Tuning a nanobody against a bacterial SnoaL-like protein

The target is a bacterial SnoaL-like domain-containing protein, or possibly one domain of it: MARATAENNGPLSRIVVRYADMMERLVAKAKENGFTAADWEPLAELVAVDEFKRVGCFREVMSWSEYTAFLTGWACSTAFASTLRRITEVPGLVYYEIEERHTREGQLTVVDTLSVFEFNKAGKLCKLNVYLQREL

The starting binder is a nanobody: EVQLVESGGGLVQPGGSLRLSCTTSTSLSFMRSLGWYRQAPGKQRELVASISYDGRINYADSMKGRFTISRDNARNTVFLEMNNLTTEDTAVYYCNAKFAVMSDPLIDYWGQGTQVTVSS

The predicted pose of the binder on its target:
């Protein structure tokens, strides 16, 4: 499913689609020389950076600056693509279900995730919770 | 980038004790697991002890009762207390941290190692 079709789900869904598209484009750009944490600025425009918290799939909690520091290392070493399975919008929240495909040192890893995007009153992303399905 | 620096290695007599420390450049709470591995000359690197993010501890069978892994989140430091050392414990000891940024795969971070030598 193309993410562009999911934009019709609602206004917060449009923001999530923009976020996801920017993420994949920036990860592709990270293979070029000179990529740093500052290159995440296009994503930061969608985010309430001072209040942002990400809770990852093993309950680690990161601020925006902590998260983008780790993203930089990951993006430089990993090819990333995804397929949208379902997007659901309710007031203040978007449930974003994808298949993630990671290629690192020639190894492909495929997982399914649910990302819950939470928005503040200004329409900025303020919380991102990630839940993982994978084989044991 | 996550950096890990080990310290506390050295020369000790059989039956002696050492405490290894590993300081990380970032919060320990971000890591899926933290651990110690060792590698003796001519051997494969092997697990000594690990702590998962939920606090579960795993020891290699030969280390149970002699070694204790612990952590201090406030100081970003992981410890390995080693007691009743024998010459078979002579190795380079490596600090390890595992993390997954997006969801998978796990990324390993390693220190440069600290030498432990047990000799009479």
């Amino acid at each position: 499913m193309a993410r562009a079709t999911a934009e019709n789900n609602g206004p917060l869904s449009r923001i999530v689609v923009r976020y996801a598209d920017m993420m994949e484009r920036l990860v592709a750009k990270a293979k070029e020389n000179g990529f740093t944490a500052a290159d995440w600025e296009p994503l930061a425009e969608l985010v309430a950076v001072d209040e942002f918290k990400r809770v990852g799939c093993f309950r680690e909690v990161m601020s925006w600056s902590e998260y983008t520091a780790f993203l930089t290392g990951w993006a430089c070493s990993t090819a990333f693509a995804s397929t949208l399975r379902r997007i659901t919008e309710v007031p203040g929240l978007v449930y974003y279900e994808i298949e993630e495909r990671h290629t690192r040192e020639g190894q492909l890893t495929v997982v399914d995730t649910l990302s819950v995007f939470e928005f503040n009153k200004a329409g900025k992303l303020c919380k991102l919770n990630v839940y993982l399905q994978r084989e044991l | 980038e996550v950096q890990l620096v080990e310290s506390g290695g050295g020369l000790v007599q059989p039956g002696g004790s050492l405490r290894l420390s590993c300081t990380t450049s970032t919060s320990l709470s971000f890591m899926r697991s933290l651990g110690w591995y060792r590698q003796a000359p001519g051997k494969q690197r092997e697990l000594v002890a690990s702590i998962s993010y939920d606090g579960r501890i795993n020891y290699a069978d030969s280390m149970k009762g002699r070694f204790t892994i612990s952590r201090d989140n406030a100081r970003n430091t992981v410890f390995l207390e080693m007691n009743n050392l024998t010459t078979e414990d002579t190795a380079v000891y490596y600090c390890n941290a595992k993390f997954a940024v997006m969801s998978d795969p796990l990324i390993d971070y390693w220190g440069q190692g600290t030498q432990v030598t047990v000799s009479s």

The site combines a helix carrying target Glu66, Phe70, Leu71 and Trp74, strands carrying Arg54, Met62, His102, Arg104, Thr109 and Val111, and loop residues Phe58 and Arg134. The nanobody meets it mainly through its CDR1 and CDR3 loops. Numbering runs sequentially along each chain and follows no antibody scheme.

All structures and binding effects described here come from computation, not from measurement. Each variant is compared with the parent sequence, the best design up to that point.

Binder Arg32, in CDR1, lies against target Phe58 and near the like charge of target Arg134. How would you characterise the impact of R32Y on the bound state?

Prediction: The bound state is destabilised. Tyrosine keeps the Phe58 contact and removes the charge pairing, while binder Val101 loses its backbone hydrogen bond to target Arg54. Relieving an apparent repulsion is evidently no guarantee of a gain.

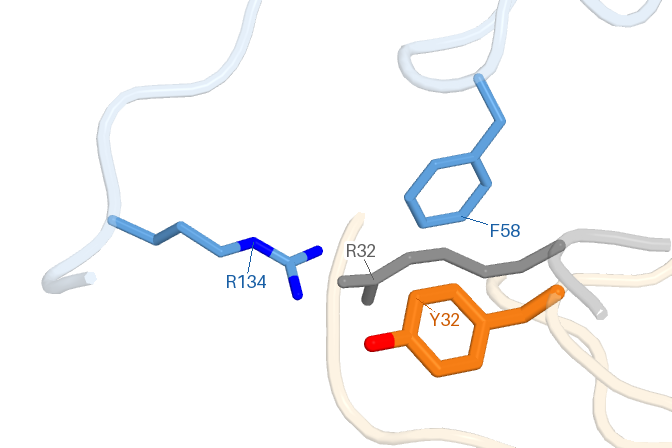
R32Y beside target Phe58 and Arg134, with the old side chain gray, the new one orange and target residues blue. The close-ups each come from a single predicted structure, whose polar contacts are dashed; a bond that most other predictions lack is treated as absent in the text.

Binder Val101, in CDR3, touches target Phe70, Leu71 and Trp74, and its backbone bonds to Arg54. With V101P, is binding increased, decreased or unchanged?

Prediction: Essentially unchanged. Proline retains only the Trp74 contact. Its ring restricts the backbone, which may compensate for the lost interactions. The parent sequence keeps valine.

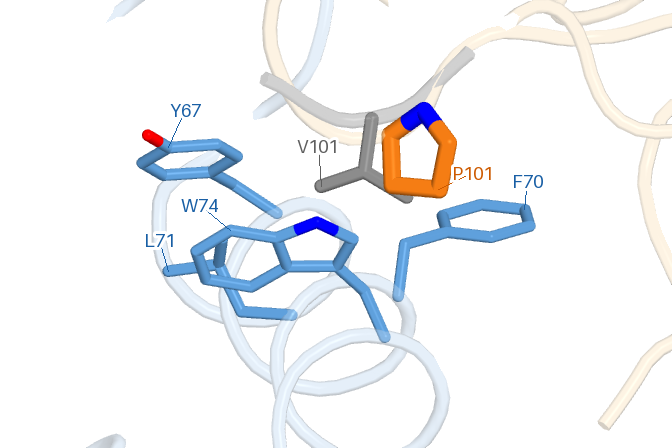
V101P with target Tyr67, Phe70, Leu71 and Trp74.

Binder Phe30, in CDR1, rests against target Met62, Glu66 and Phe70. Does F30I make the binder stick better?

Prediction: No, it makes binding worse. The variant cannot be placed reliably on the target, so its contacts are unknown. A branched side chain may be a poor substitute for a flat ring here.

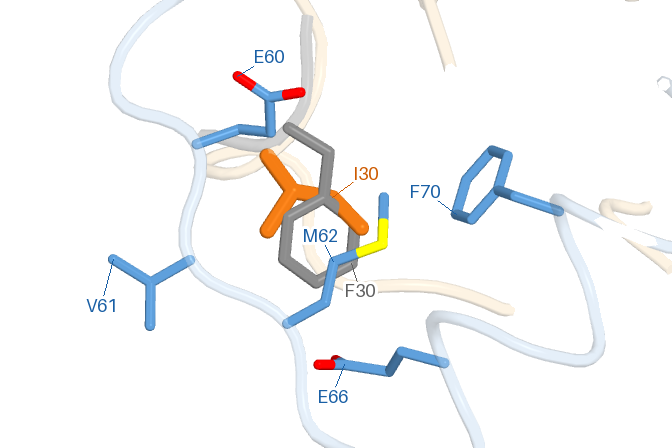
F30I with target Glu60, Val61, Met62, Glu66 and Phe70.

Back in CDR3, binder Val101 sits among target Phe70, Leu71 and Trp74. What does V101E do to the bound state?

Prediction: The bound state is strongly destabilised. No dependable binding arrangement emerges. The likely cause is the cost of taking a charged carboxylate out of water and setting it among hydrophobic side chains.

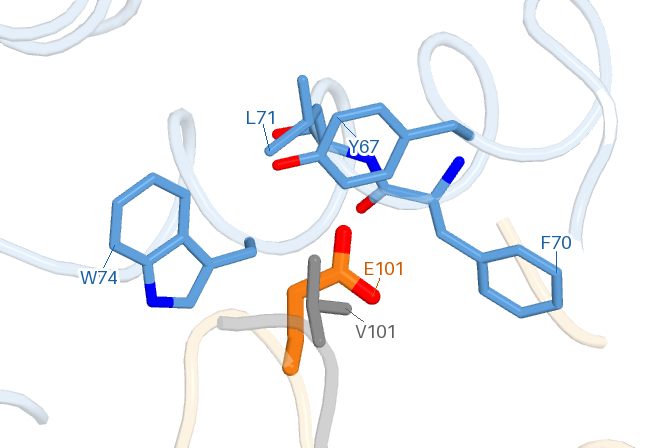
V101E with target Tyr67, Phe70, Leu71 and Trp74.

Binder Met31, in CDR1, touches target Phe70. Does M31F increase binding, decrease it or leave it unchanged?

Prediction: It leaves binding about the same. Phenylalanine also touches Phe70, and binder Leu106 gains a backbone hydrogen bond to target Arg104. Either hydrophobic side chain seems to serve, and methionine stays.

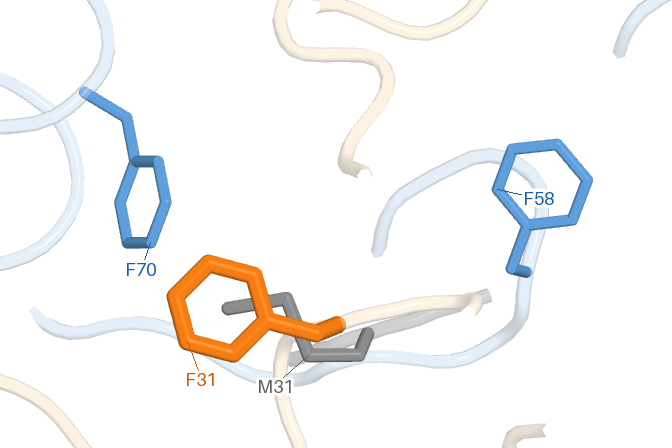
M31F with target Phe58 and Phe70.

The neighbours of binder Val101 include the aromatic target residues Phe70 and Trp74. Does V101W help the binder hold on?

Prediction: No, binding weakens. The position of the bound variant is uncertain. Tryptophan is hydrophobic but much larger than valine, so the space probably limits size as well as charge.

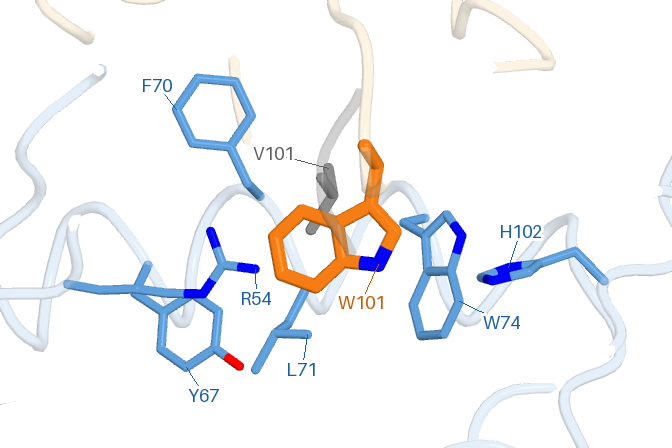
V101W with target Arg54, Tyr67, Phe70, Leu71, Trp74 and His102.

The ring of binder Phe30 spans target Met62, Glu66 and Phe70. How does F30M affect the bound state?

Prediction: The bound state is greatly destabilised. The model gives no trustworthy placement for this variant. Flexible methionine may lack the broad, rigid face that phenylalanine presents to this patch.

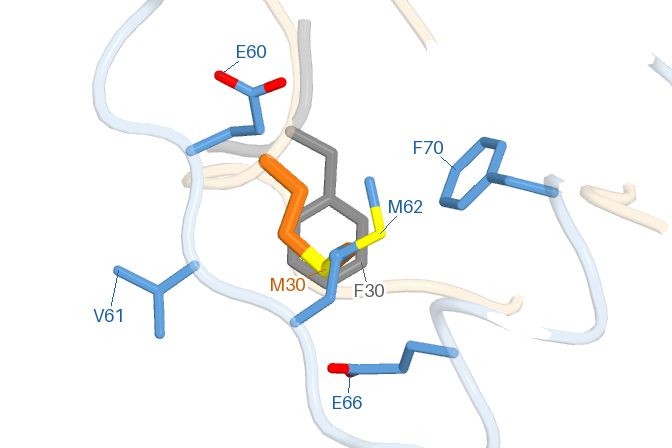
F30M with target Glu60, Val61, Met62, Glu66 and Phe70.

Leucine is another candidate for binder Phe30's place against target Met62, Glu66 and Phe70. Is binding with F30L increased, decreased or unchanged?

Prediction: Decreased. Leucine reaches only Phe70, and binder Asp104 loses contact with target Val111. Together, the isoleucine, methionine and leucine variants suggest that this position needs the shape of the ring as well as its hydrophobicity.

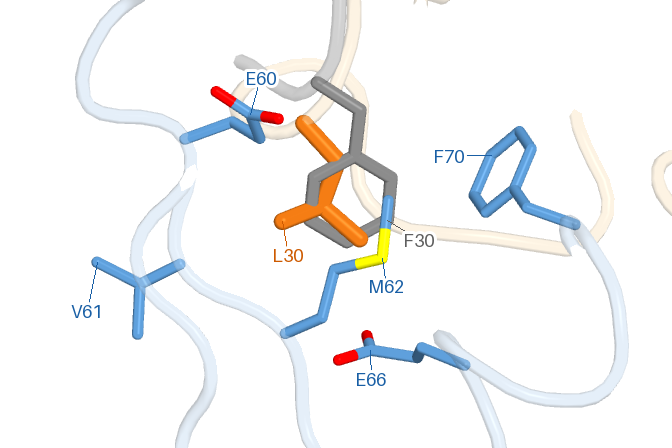
F30L with target Glu60, Val61, Met62, Glu66 and Phe70.

Binder Asp104, in CDR3, forms a salt bridge with target Arg134, touches Thr109 and Val111, and makes a backbone hydrogen bond to His102. Does D104H improve binding?

Prediction: No, binding stays roughly where it was. Histidine keeps everything except the salt bridge, which suggests that the bridge contributes little overall. The replacement is not carried forward.

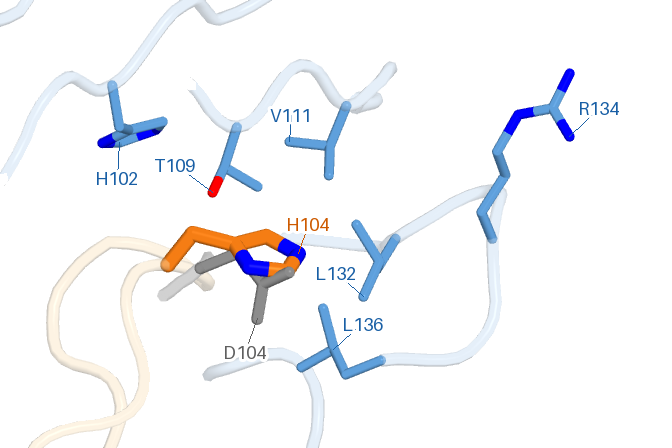
D104H with target His102, Thr109, Val111, Leu132, Arg134 and Leu136.

D104G removes that same binder side chain from beside target Thr109, Val111 and Arg134. How does the bound state respond?

Prediction: The bound state is stabilised. Glycine only grazes target His102, but binder Met102 now reaches target Tyr67. Binder Arg32 no longer sits near target Arg134, and binder Val101 loses its bond to target Arg54. Glycine may let the loop settle in a way that aspartate and histidine do not. D104G joins the parent sequence.

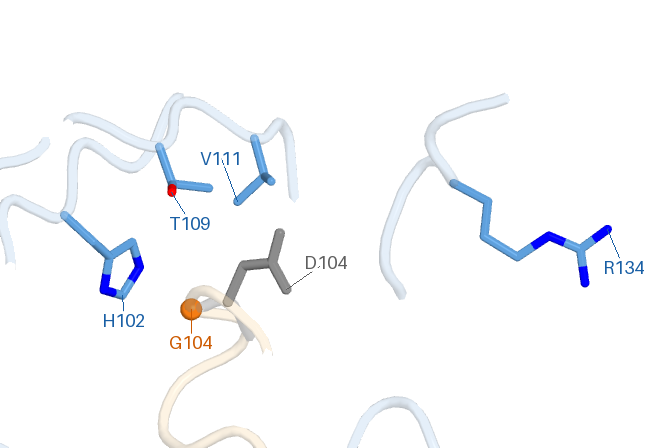
D104G with target His102, Thr109, Val111 and Arg134.

Binder Ser103, in CDR3, makes only faint contact with target Cys57, Glu100, His102, Val111, Thr113, Val130 and Leu132. Does S103G raise binding, lower it or leave it alone?

Prediction: Binding is about the same. The glycine backbone bonds to target Glu100. Binder Val2, Phe30 and Met102 gain contacts with target Ala69, Val61 and Glu100 respectively, while Met102 loses Tyr67, Leu71 and its backbone bond to His102. Gains and losses appear to cancel, and serine stays.

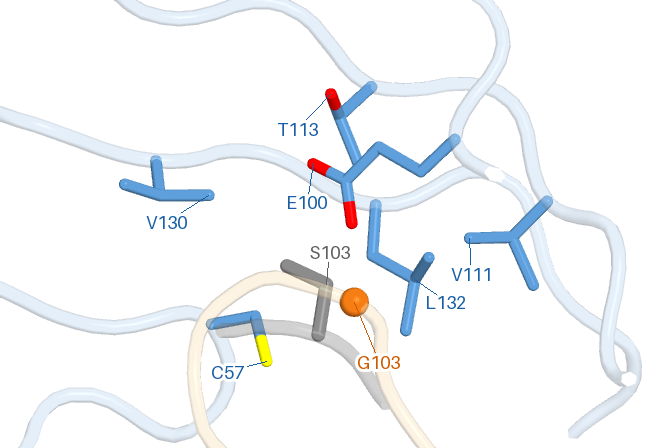
S103G with target Cys57, Glu100, Val111, Thr113, Val130 and Leu132.

Binder Pro105, in CDR3, now lies against target His102 and Thr109. Does P105V give a tighter grip?

Prediction: No, binding gets worse. Valine keeps those contacts, but its neighbours shift. Binder Val101 loses target Phe70, and binder Met102 loses target Tyr67 and trades its backbone bond to His102 for simple contact. Binder Arg32 is again near target Arg134. Proline may be holding the loop in shape.

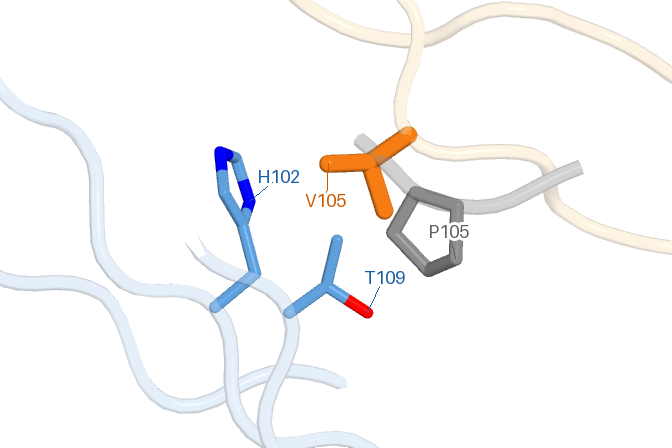
P105V with target His102 and Thr109.

Binder Ile107, further along CDR3, leans on target Arg104. What is the impact of I107T on the bound state?

Prediction: The bound state is destabilised. Threonine hardly reaches Arg104. Arginine offers a long hydrocarbon stretch below its charged tip, which probably suits isoleucine better than a shorter, more polar residue.

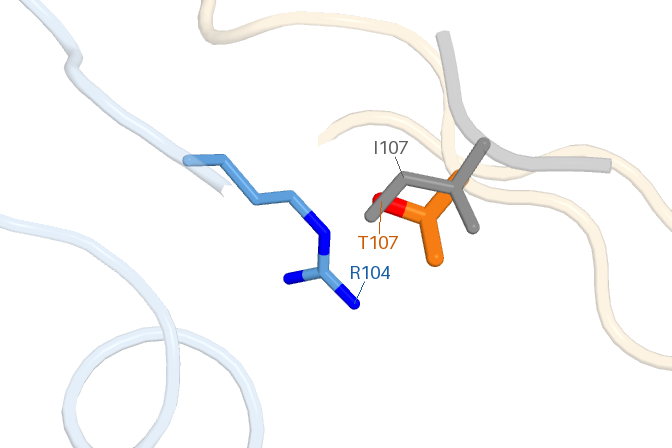
I107T with target Arg104.

P105A puts a small side chain where binder Pro105 meets target His102 and Thr109. Is binding increased, decreased or unchanged?

Prediction: Decreased. Alanine keeps the local contacts, yet binder Val101 again loses target Phe70, and binder Met102 loses target Tyr67 and its bond to His102. Similar results from side chains of different sizes point to proline's backbone constraint as the useful feature.

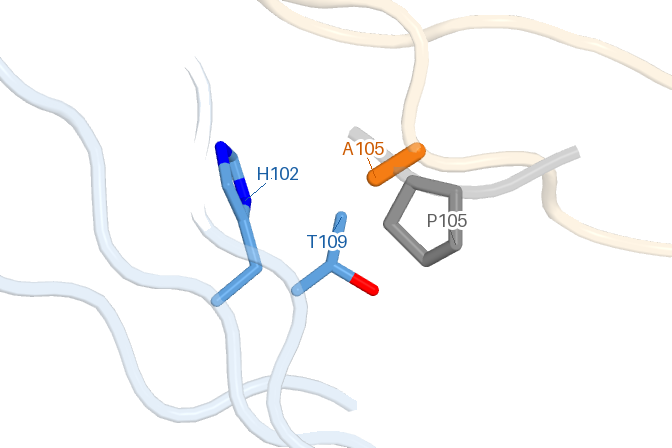
P105A with target His102 and Thr109.

In CDR3, binder Phe99 touches target Phe70, while binder Met102 touches target Tyr67, Leu71 and Trp74 and bonds through its backbone to His102. Do F99M and M102F together make the binder stick better?

Prediction: Yes, they improve binding. Met99 keeps the Phe70 contact. Phe102 gives up Tyr67 but lies against target Met23, Leu71, Trp74, Phe80 and His102, and its backbone now bonds to Arg54. Binder Ser103 gains a hydrogen bond to target Glu100, and the Gly104 backbone gains one to target Arg134. The ring may fill a hydrophobic pocket more fully, although neither replacement is tested alone, so the credit belongs to the pair. Both enter the parent sequence.

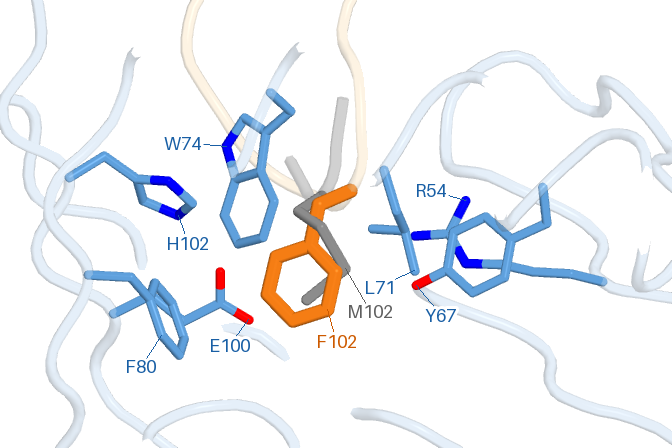
M102F with target Arg54, Tyr67, Leu71, Trp74, Phe80, Glu100 and His102.

In this parent sequence, binder Val101 touches target Phe70 and Trp74. How does V101P affect the bound state here?

Prediction: The bound state is stabilised. Proline keeps both contacts, binder Phe102 adds target Glu100, and binder Pro105 adds target Val111. The gain comes even though binder Gly104 loses its bond to target Arg134 and binder Arg32 sits near that like charge. Proline was neutral earlier, so its rigidity probably pays off only in the remodelled loop. V101P is carried forward.

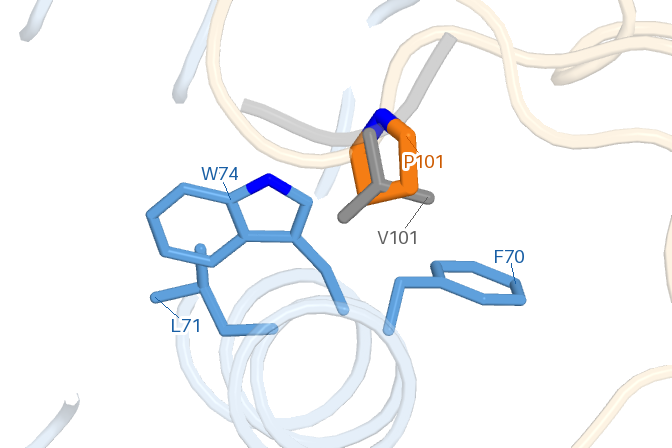
V101P with target Phe70, Leu71 and Trp74.

Binder Ser103 now makes a hydrogen bond to target Glu100. With S103G in this setting, is binding increased, decreased or unchanged?

Prediction: Greatly decreased. Glycine loses the bond and only brushes the nearby target residues. Binder Phe102 loses its Glu100 contact and its backbone bond to target Arg54, and binder Pro105 loses target Val111. Serine was dispensable when its contacts were faint, but it now appears to anchor the loop. It stays in place.

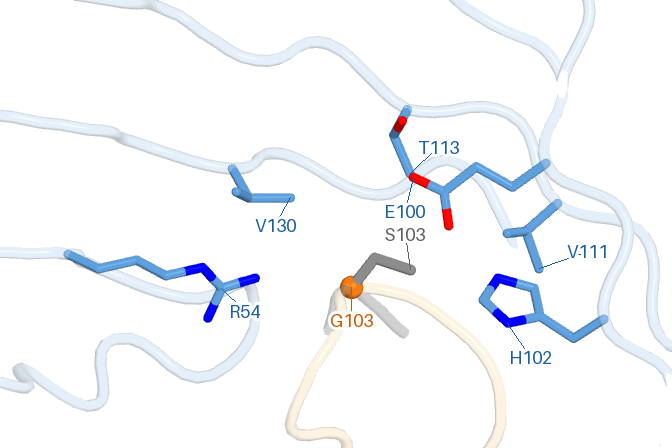
S103G with target Arg54, Glu100, His102, Val111, Thr113 and Val130.

The best design overall carries F99M, V101P, M102F and D104G. It is predicted to bind far better than the starting nanobody, and its interface is modelled with confidence.

Its sequence is: EVQLVESGGGLVQPGGSLRLSCTTSTSLSFMRSLGWYRQAPGKQRELVASISYDGRINYADSMKGRFTISRDNARNTVFLEMNNLTTEDTAVYYCNAKMAPFSGPLIDYWGQGTQVTVSS

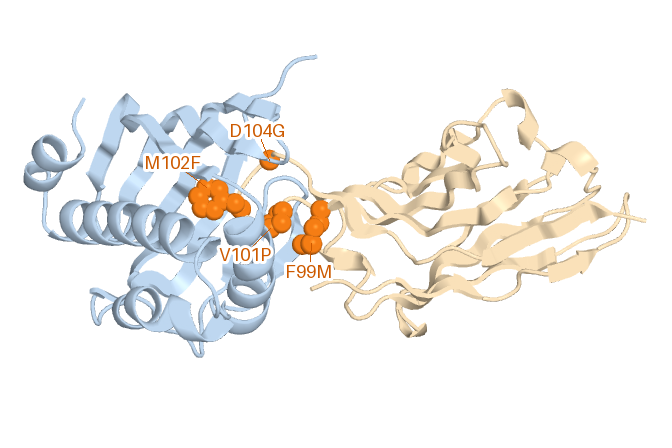
The final complex, with the target pale blue, the binder pale orange and side chains that differ from the start shown as orange spheres.

For this target, the predictions favor hydrophobic coverage of the helix around Phe70 and Trp74. Binder position 30 does best with phenylalanine against target Met62, Glu66 and Phe70, while position 31 accepts methionine or phenylalanine. Position 101 calls for a compact nonpolar residue, preferably proline once the rest of CDR3 is remodelled. Phenylalanine at binder position 102, introduced together with methionine at 99, reaches the pocket lined by target Met23, Leu71, Trp74 and Phe80.

Along the target's strands, the predictions favor binder Ser103 bonded to target Glu100, glycine at binder position 104, proline at 105 to shape the loop, and isoleucine at 107 against target Arg104. They argue against aliphatic replacements at 30, glutamate or tryptophan at 101, valine or alanine at 105, threonine at 107, and removing serine once its hydrogen bond has formed. Charges near target Arg134 are a poor guide, since the favored design gives up the salt bridge and keeps binder Arg32 close by.